# Fitting a nanobody to the helices of a DUF2383 protein

A glutamate sits on one helix of this target, with a lysine beside it and a phenylalanine a turn away. It marks one part of a helical binding site on a DUF2383 domain-containing protein from Bacillota.

Target sequence: MAHTDTVELLRECDAGTKMAVASIAEVLDKVHDAKLKNLLTESKEQHEKLGNAAHSQLKTLGSNEKDPSRIAKSMSWMKTNWKLGMNDTDGTVADLMTDGCNMGVKSLNKYLNQYGGADNTAKGICKELIFAEDHLRMDLREYL

Starting nanobody, 112 residues: EVQLVESGGGLVQAGGSLRLSCVASGITDGLFMFAWYRQPPGNERDWVATISQRNIDYADSVKGRFTVSRDNAKNTLYLQMNSLEPEDTATYYCWDFVRGIWGQGTLVTVSS

A model of the two together, with the target as the first chain:
Amino acid sequence: MAHTDTVELLRECDAGTKMAVASIAEVLDKVHDAKLKNLLTESKEQHEKLGNAAHSQLKTLGSNEKDPSRIAKSMSWMKTNWKLGMNDTDGTVADLMTDGCNMGVKSLNKYLNQYGGADNTAKGICKELIFAEDHLRMDLREYL
Amino acid sequence: EVQLVESGGGLVQAGGSLRLSCVASGITDGLFMFAWYRQPPGNERDWVATISQRNIDYADSVKGRFTVSRDNAKNTLYLQMNSLEPEDTATYYCWDFVRGIWGQGTLVTVSS
């Protein structure tokens, strides 16, 4: 049902942005290179805007955001992969963030296919988020 | 603090054109994701078009006749409406997705 697909796709987009924002926020104070810090900050802001867009649309549809435990799972994944004995280098940040971007792009494309009945606005938000993830991944390459 | 003000509505003959503006005062980081909606008399608000950073989407009923554009230097969103029909008569609203706010609307009346 088109309404159901729209709501579910928006919920996944909203959750994805919250996970991305939390992940970036966790690493920002560990970044040394100014350019890397700026691009992560810009990406965080873009994810915040997309999350707000998804949230606003969910509210107009009389729906609420999904399970907040996804943010907790993102934080646990970050801590597990930020293992002891690793140097806190810009390369470590880029490596971890690149993994996050690849996971995000994969998940969002699966949702876009799964919720193919979603309206154009919801699909548009999802596609912008996929682009944001791919764009960040490409910007991180020089720091790997 | 951000306010949306639509303008450019009015009375126009069928087949004619109008250009609507939506000025987003108080924005400092550029336009991000906006939409045009319209509310025909006695009806619910209908989606017209959405403009994001890389995509513009239109409702089937207006595709090919309406064009959305923006001028980030002026924080202004535009709706160019061509080949207007009486069924396009409505109050037109802009919507800011990020802030969840509406403008006040501008009335478009298309006469036969």
């Amino acid at each position: 049902m088109a309404h159901t697909d729209t709501v579910e796709l928006l919920r996944e987009c909203d959750a994805g942005t919250k996970m991305a924002v939390a992940s970036i926020a966790e690493v920002l104070d560990k970044v040394h290179d100014a350019k890397l810090k700026n691009l992560l900050t810009e990406s965080k802001e873009q994810h915040e805007k997309l999350g707000n867009a998804a949230h606003s649309q969910l509210k107009t549809l009389g729906s609420n955001e999904k399970d907040p435990s996804r943010i907790a799972k993102s934080m646990s994944w970050m801590k597990t992969n930020w293992k002891l004995g690793m140097n806190d280098t810009d390369g470590t940040v880029a490596d971890l963030m690149t993994d996050g971007c690849n996971m995000g792009v994969k998940s969002l494309n699966k949702y876009l296919n799964q919720y193919g009945g979603a309206d154009n606005t919801a699909k548009g938000i999802c596609k912008e988020l996929i682009f944001a993830e791919d764009h960040l991944r490409m910007d991180l390459r020089e720091y790997l | 603090e951000v306010q949306l003000v639509e303008s450019g509505g009015g009375l126009v003959q069928a087949g004619g054109s109008l250009r609507l503006s939506c000025v987003a005062s108080g924005i400092t980081d550029g336009l991000f994701m906006f939409a045009w909606y319209r509310q025909p008399p006695g009806n619910e608000r209908d989606w017209v078009a959405t403009i994001s950073q890389r995509n513009i989407d239109y409702a089937d009923s207006v595709k090919g006749r309406f064009t959305v554009s923006r001028d980030n230097a002026k924080n202004t969103l535009y709706l160019q409406m061509n080949s207007l029909e009486p069924e396009d008569t409505a109050t037109y609203y802009c919507w800011d997705f990020v802030r969840g706010i509406w403008g006040q609307g501008t009335l478009v009346t298309v006469s036969s």

The structures and outcomes here all come from a structural model and have not been checked by experiment. Numbering runs sequentially along each chain rather than following an antibody scheme.

The glutamate is target E128, which the nanobody initially met with CDR2. CDR1 lay against target Q46, K49 and L50, and CDR3 reached across target A53, S56, Q57 and T60. A script made each mutant from the best design so far, called the template.

## 1. Q53R, R54T, F97L, V98F

Swapped into the starting template, these changes sharply impaired predicted binding. In CDR2, Q53 had hydrogen-bonded to target Q46, and R54 had formed a salt bridge with target E128. In CDR3, F97 had rested on target A53, Q57 and T121, and V98 on target K49. The model could not place the mutant reliably, and no single change could be blamed.

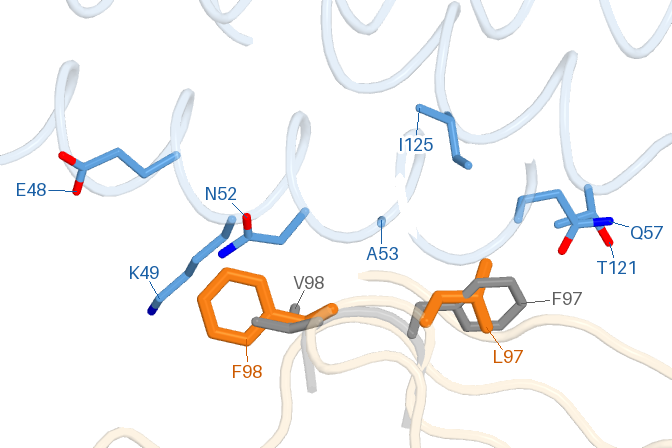
F97L and V98F near target K49, A53, Q57 and T121, with old side chains in gray, new ones in orange and target residues in blue. In every panel, a dashed line is a polar contact in that particular model; a bond that most other predictions lack is treated as absent in the text.

## 2. V98H, G100T

The prediction for this CDR3 pair was much weaker binding than the template's. V98 had leaned on target K49, while G100 only grazed target S56. No dependable complex emerged. Both replacements add bulk, so crowding against the helix is one possible explanation.

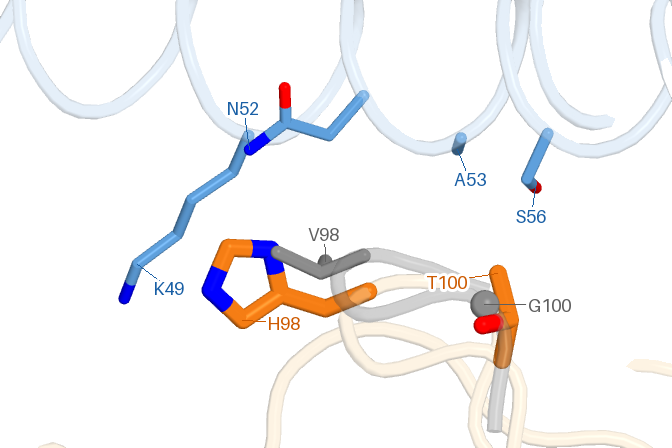
V98H and G100T beside target K49, N52, A53 and S56.

## 3. D29E, S52D, D57W, R99G

Carrying these changes, the nanobody was predicted to bind far worse. D29 in CDR1 had paired with target K49, and R99 in CDR3 had skimmed target S56. In CDR2, D57 had touched target N120, and S52 had hydrogen-bonded to target E128. The mutant's position was uncertain, but S52D is a plausible suspect because it puts an acid beside an acid.

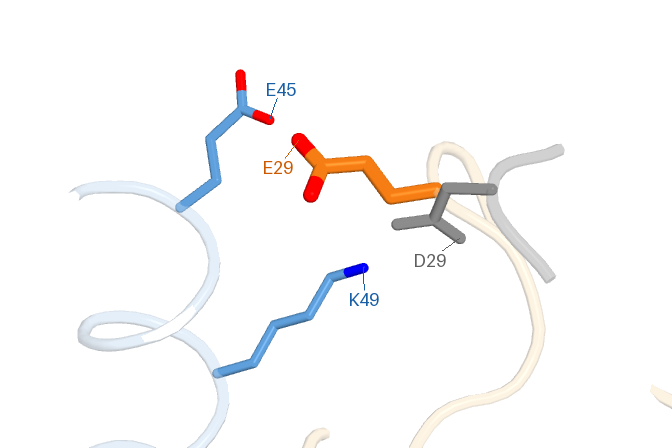
D29E with target E45 and K49.

## 4. N55R

The N55R mutant showed better predicted binding and became the template. The asparagine in CDR2 had hardly reached target E128. The longer arginine lay against target K127, although binder Q53 lost its hydrogen bond to target Q46. Two nearby positive charges would normally repel, so the added packing, or perhaps the neighbouring glutamate, presumably compensated.

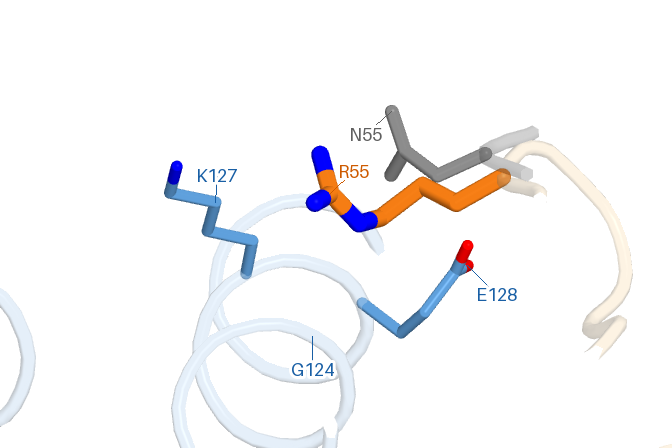
N55R near target G124, K127 and E128.

## 5. D57N, G100R

Together, D57N and G100R probably impaired binding severely. Both sat at the fringe of the interface, D57 near target N120 and G100 near target S56, yet the mutant had no trustworthy docked position. Such faint contacts do not explain the loss, though arginine may need more room than the glycine left.

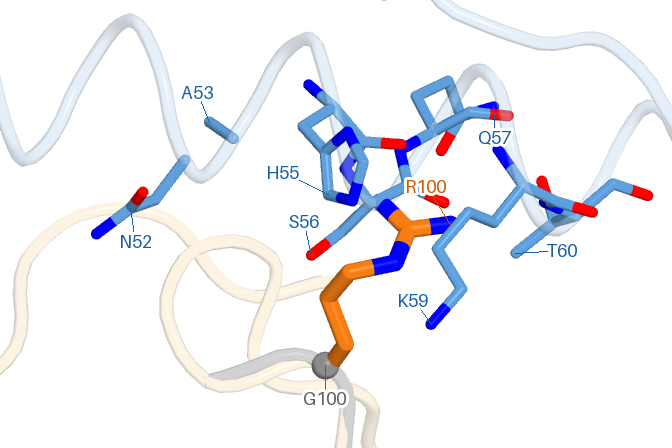
G100R near target N52, S56 and K59, with the mutant laid onto the earlier design's pose.

## 6. T28D, F97Q

Predicted affinity after T28D and F97Q turned out far higher, and both were carried forward. Position 28 in CDR1 made no lasting target contact either way. Q97 kept the phenylalanine's packing on target A53 and its backbone hydrogen bond to target S56, while adding hydrogen bonds to target Q57 and the A53 backbone.

Elsewhere, binder M33 settled onto target A53, framework W47 onto target T121, and R55 onto target E128. An amide able to engage the helix's polar groups seems the likelier cause, but neither change was tried alone.

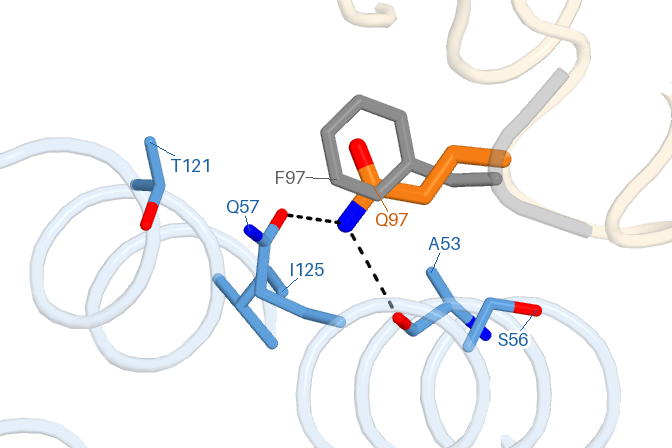
F97Q among target A53, S56, Q57, T121 and I125.

## 7. G30S

Introduced into the new template, G30S greatly reduced predicted binding. Neither residue at this CDR1 position held a steady contact with the target, but binder M33 came away from target A53, and W47 from target T121. Glycine permits backbone angles that serine disfavors, so the effect may have travelled through the shape of the loop.

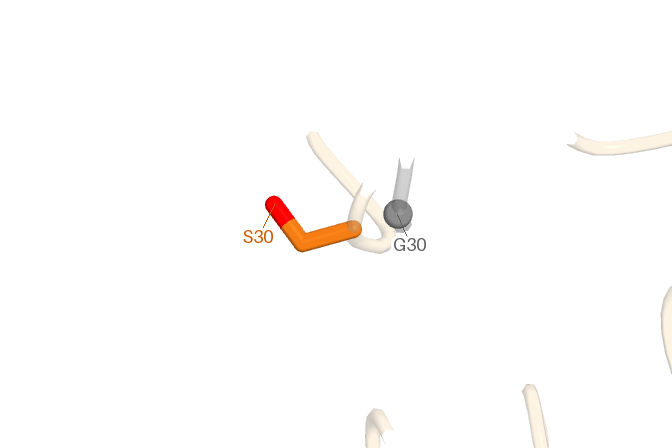
G30S, with no target residue close enough to be drawn.

## 8. Q53K

For Q53K, the model's verdict was much weaker binding. In this template, Q53 was again hydrogen-bonded to target Q46. Lysine gave up that bond and only brushed target E128. Binder W47 and T50 gained hydrogen bonds to target T121, but W47 stopped packing there and M33 left target A53. Losing the link to Q46 with nothing to replace it may have been the cost.

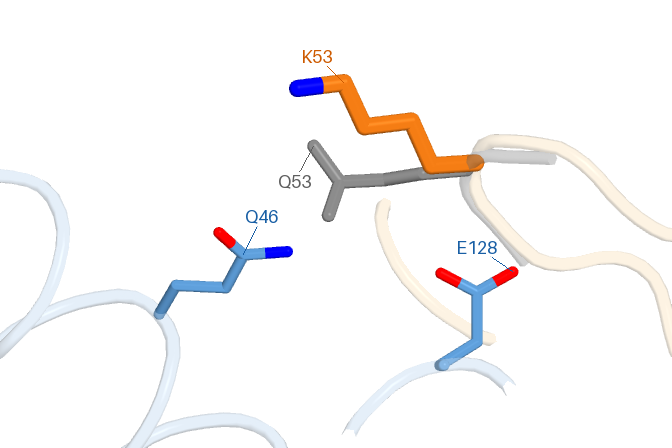
Q53K with target Q46 and E128.

## 9. Q53F, Q97Y

With these two aromatics, the nanobody was expected to bind far worse than the template. They displaced the glutamines that had hydrogen-bonded to target Q46 and to target A53 and Q57, respectively. Phenylalanine has no side-chain group for such bonds, but without a credible complex the two effects could not be separated.

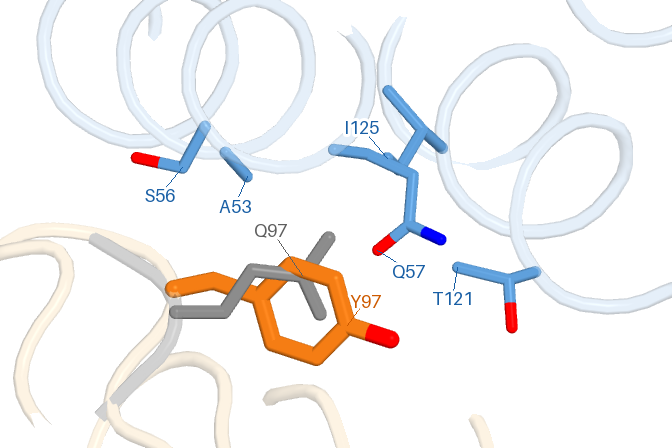
Q97Y near target A53, S56, Q57 and I125.

## 10. M33L, S52G, R55L, D57N

This mutant showed much poorer predicted binding. M33 in CDR1 had covered target A53 and I125, S52 had hydrogen-bonded to target E128, R55 had lain along target K127 and E128, and D57 had grazed target G124. The model found no convincing arrangement. Removing both the serine hydroxyl and the arginine may have left the glutamate short of polar partners.

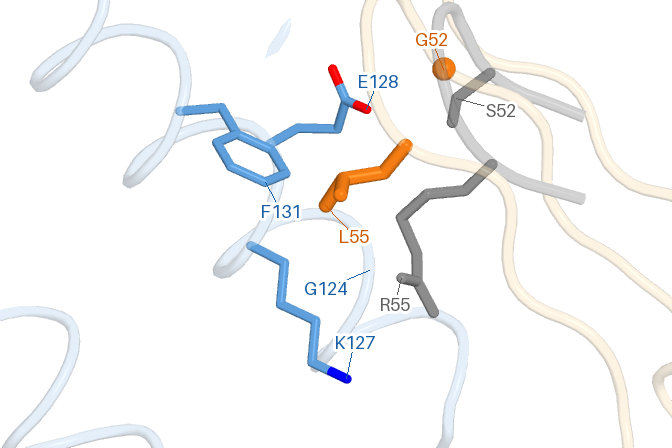
R55L and S52G near target G124, K127, E128 and F131.

## 11. F32M

F32M probably did major harm to binding. The CDR1 phenylalanine had nestled against target Q46, K49 and L50, and with methionine the nanobody could no longer be docked with confidence. Since this was a lone change, it suggests that a flexible hydrophobic chain could not stand in for a broad, rigid ring.

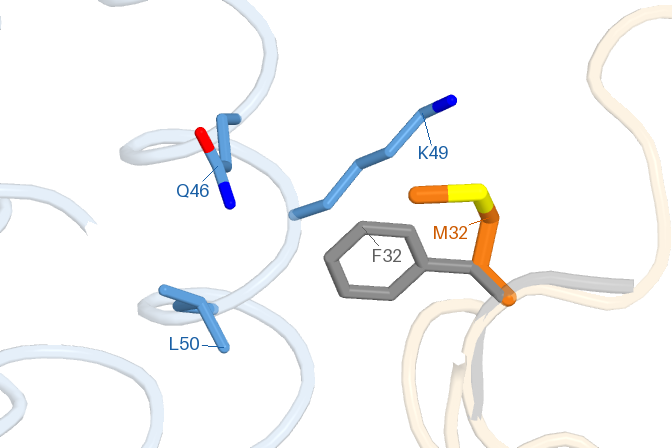
F32M against target Q46, K49 and L50, with the mutant laid onto the earlier design's pose.

## 12. D29Y, R55H

Computed affinity following D29Y and R55H came out far lower. Y29 still touched target K49 but could not form aspartate's salt bridge. The shorter H55 left target K127 and scarcely reached E128. Binder V98 gained a backbone hydrogen bond to target S56, while M33 lost target A53 and W47 lost target T121. Either the missing charge pair or the shorter reach could have mattered.

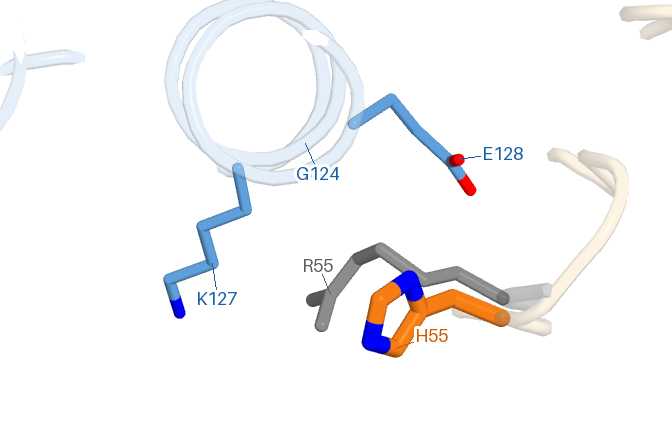
R55H near target G124, K127 and E128.

## 13. W95H, Q97N

Placed in the template, these CDR3 changes badly weakened predicted binding. W95 had spread over target S56, Q57 and T60, next to Q97's hydrogen bonds with target A53 and Q57. No reliable complex was found. Both replacements are smaller and may have fallen short of the helix.

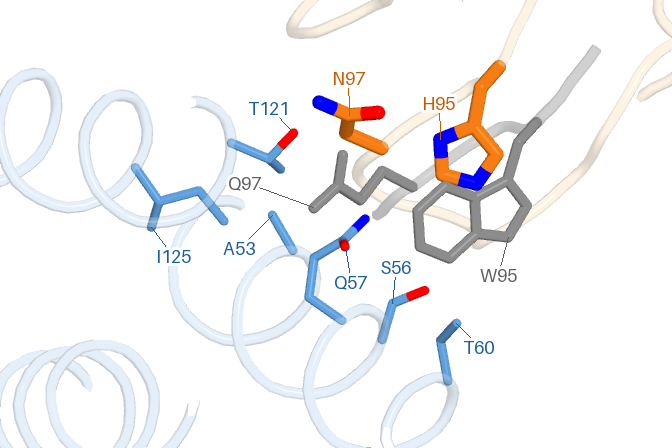
Q97N and W95H facing target A53, S56, Q57 and T60.

## 14. R54D, W95N

Relative to the template, binding was predicted to drop steeply with R54D and W95N. D54 still touched target F131, but it put a negative charge beside target E128 where there had been a salt bridge. N95 kept only a trace of contact with target Q57.

Binder Y37 gained a hydrogen bond to target T121, but W47 lost its packing there, and M33's packing and Q97's hydrogen bond at target A53 both went. Repulsion and lost surface probably both contributed.

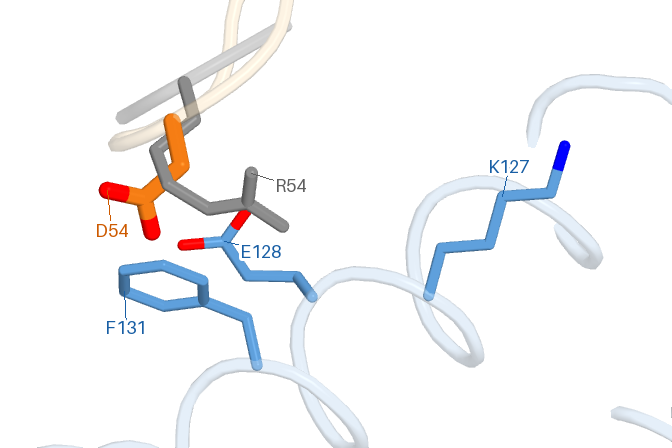
R54D beside target K127, E128 and F131.

## 15. F34S, Q53K, R54Y, Q97Y

Bearing these changes, the nanobody was predicted to bind better, and all four entered the template. Position 34 in CDR1 had no steady target contact before or after. Y54 gave up the salt bridge but spread across target E128, F131, A132 and H135, and hydrogen-bonded to target Q46. K53, Y54 and R55 each made a backbone hydrogen bond to E128, and R55 also reached F131.

Y97 exchanged glutamine's side-chain hydrogen bonds for packing on target Q57 and I125, keeping its hold on A53 and S56. Binder W95 gained a hydrogen bond to target Q57, while M33 left A53.

Q53K had fared badly alone, as had Q97Y alongside Q53F. Y54 taking over the bond to target Q46 may have made the difference, though no mutant isolated it.

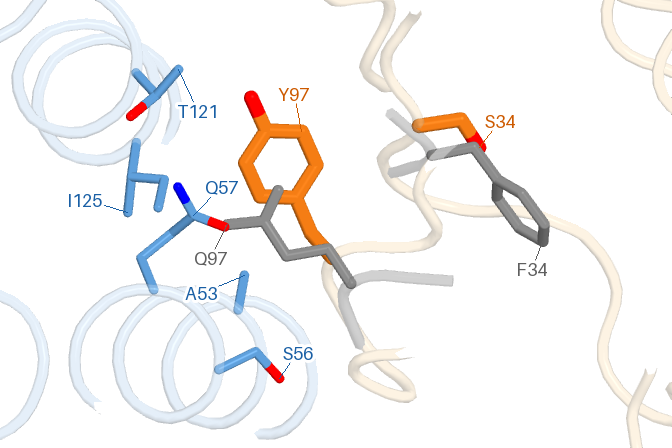
Q97Y and F34S, with target A53, S56, Q57, T121 and I125.

## 16. F32Y, V98N

This mutant showed far poorer binding in the model. Y32 kept the ring's packing and added a hydrogen bond to target Q46, but N98 only skimmed target K49 and its neighbours. Binder Y37 gained a hydrogen bond to target T121, while W47 lost its packing there and W95 slipped off target S56 and T60. The new polar contacts apparently could not make up for a looser fit.

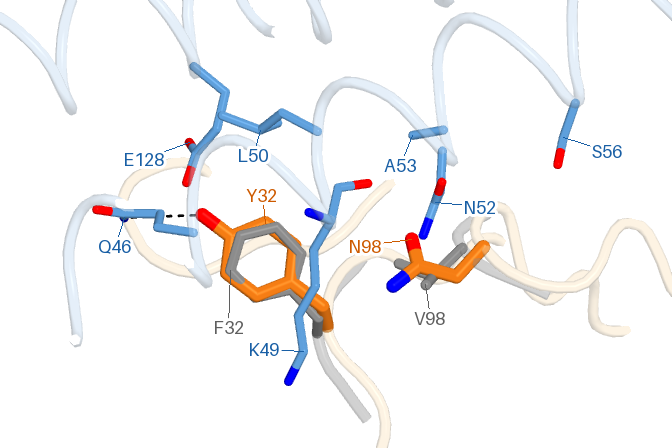
F32Y and V98N near target Q46, K49, L50, N52, A53 and S56.

## 17. V98W

V98W probably impaired binding heavily. Valine had sat against target K49, and tryptophan left the model without a convincing complex. Together with the mutants carrying phenylalanine, histidine or asparagine here, this suggests a tight space suited to a small, nonpolar side chain.

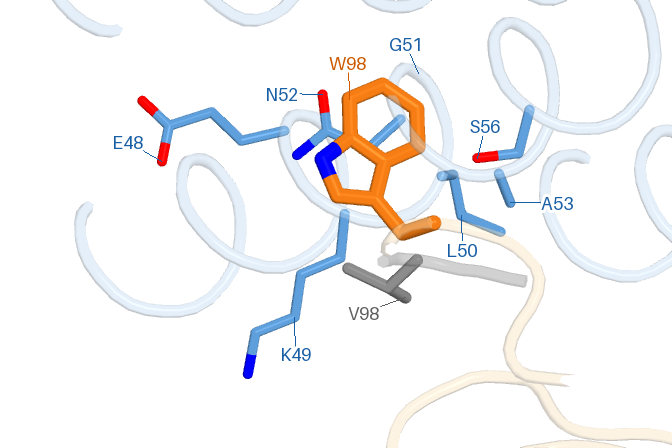
V98W near target K49, N52 and A53, with the mutant laid onto the earlier design's pose.

## 18. Y54F, R55I

Expected affinity after Y54F and R55I was much lower. F54 kept tyrosine's packing but, lacking the hydroxyl, lost the hydrogen bond to target Q46. I55 touched target G124, K127 and F131 but no longer packed on E128.

Binder M33 gained contact with target G124 and E128, and Y37 bonded to target T121. However, W47 lost its packing on T121, and W95 lost both its packing on target S56 and its bond to Q57. Removing the like charge beside K127 was evidently not enough to offset these losses.

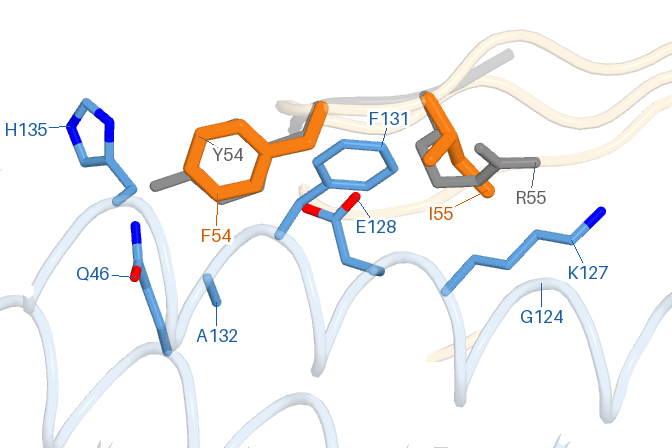
Y54F and R55I near target Q46, K127, E128, F131 and H135.

## What this target wants

The best design was mutant 15, which differed from the start by T28D, F34S, Q53K, R54Y, N55R and F97Y. It had a confidently modelled interface and far better predicted binding than the starting nanobody.

Final sequence: EVQLVESGGGLVQAGGSLRLSCVASGIDDGLFMSAWYRQPPGNERDWVATISKYRIDYADSVKGRFTVSRDNAKNTLYLQMNSLEPEDTATYYCWDYVRGIWGQGTLVTVSS

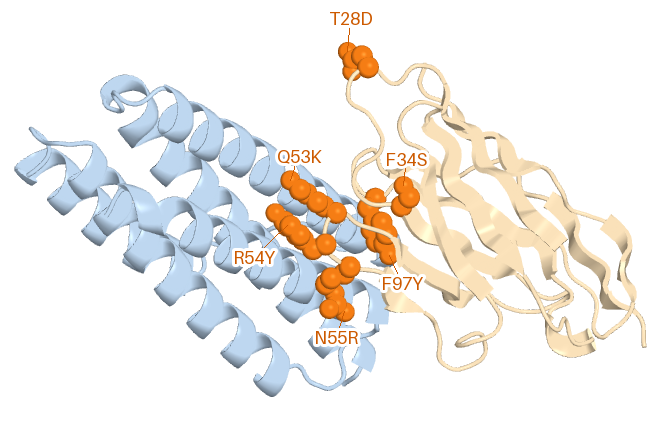
The final complex, with the target in pale blue, the binder in pale orange and side chains that differ from the start as orange spheres.

The predictions favor wrapping CDR2 around target E128, with a small hydrogen-bonding serine at binder position 52 and backbone bonds from 53 to 55. They favor a long arginine at 55, despite target K127, and a tyrosine at 54 that covers target F131, A132 and H135 while bonding to Q46. Lysine at 53 was favored only in a design that also had that tyrosine.

Across the rest of the site, they favor binder F32 against target Q46, K49 and L50, M33 on target I125, and W47 on target N120 and T121. In CDR3, they favor the large W95 over target S56 and T60, a compact V98 against target K49, and glutamine or tyrosine at 97 against target A53 and Q57, depending on the surrounding changes.

They disfavor serine in place of binder G30, methionine at 32 and bulk at 98. With less certainty, because these changes came in groups, they also disfavor acids facing target E128, smaller side chains at 95 and replacements for G100.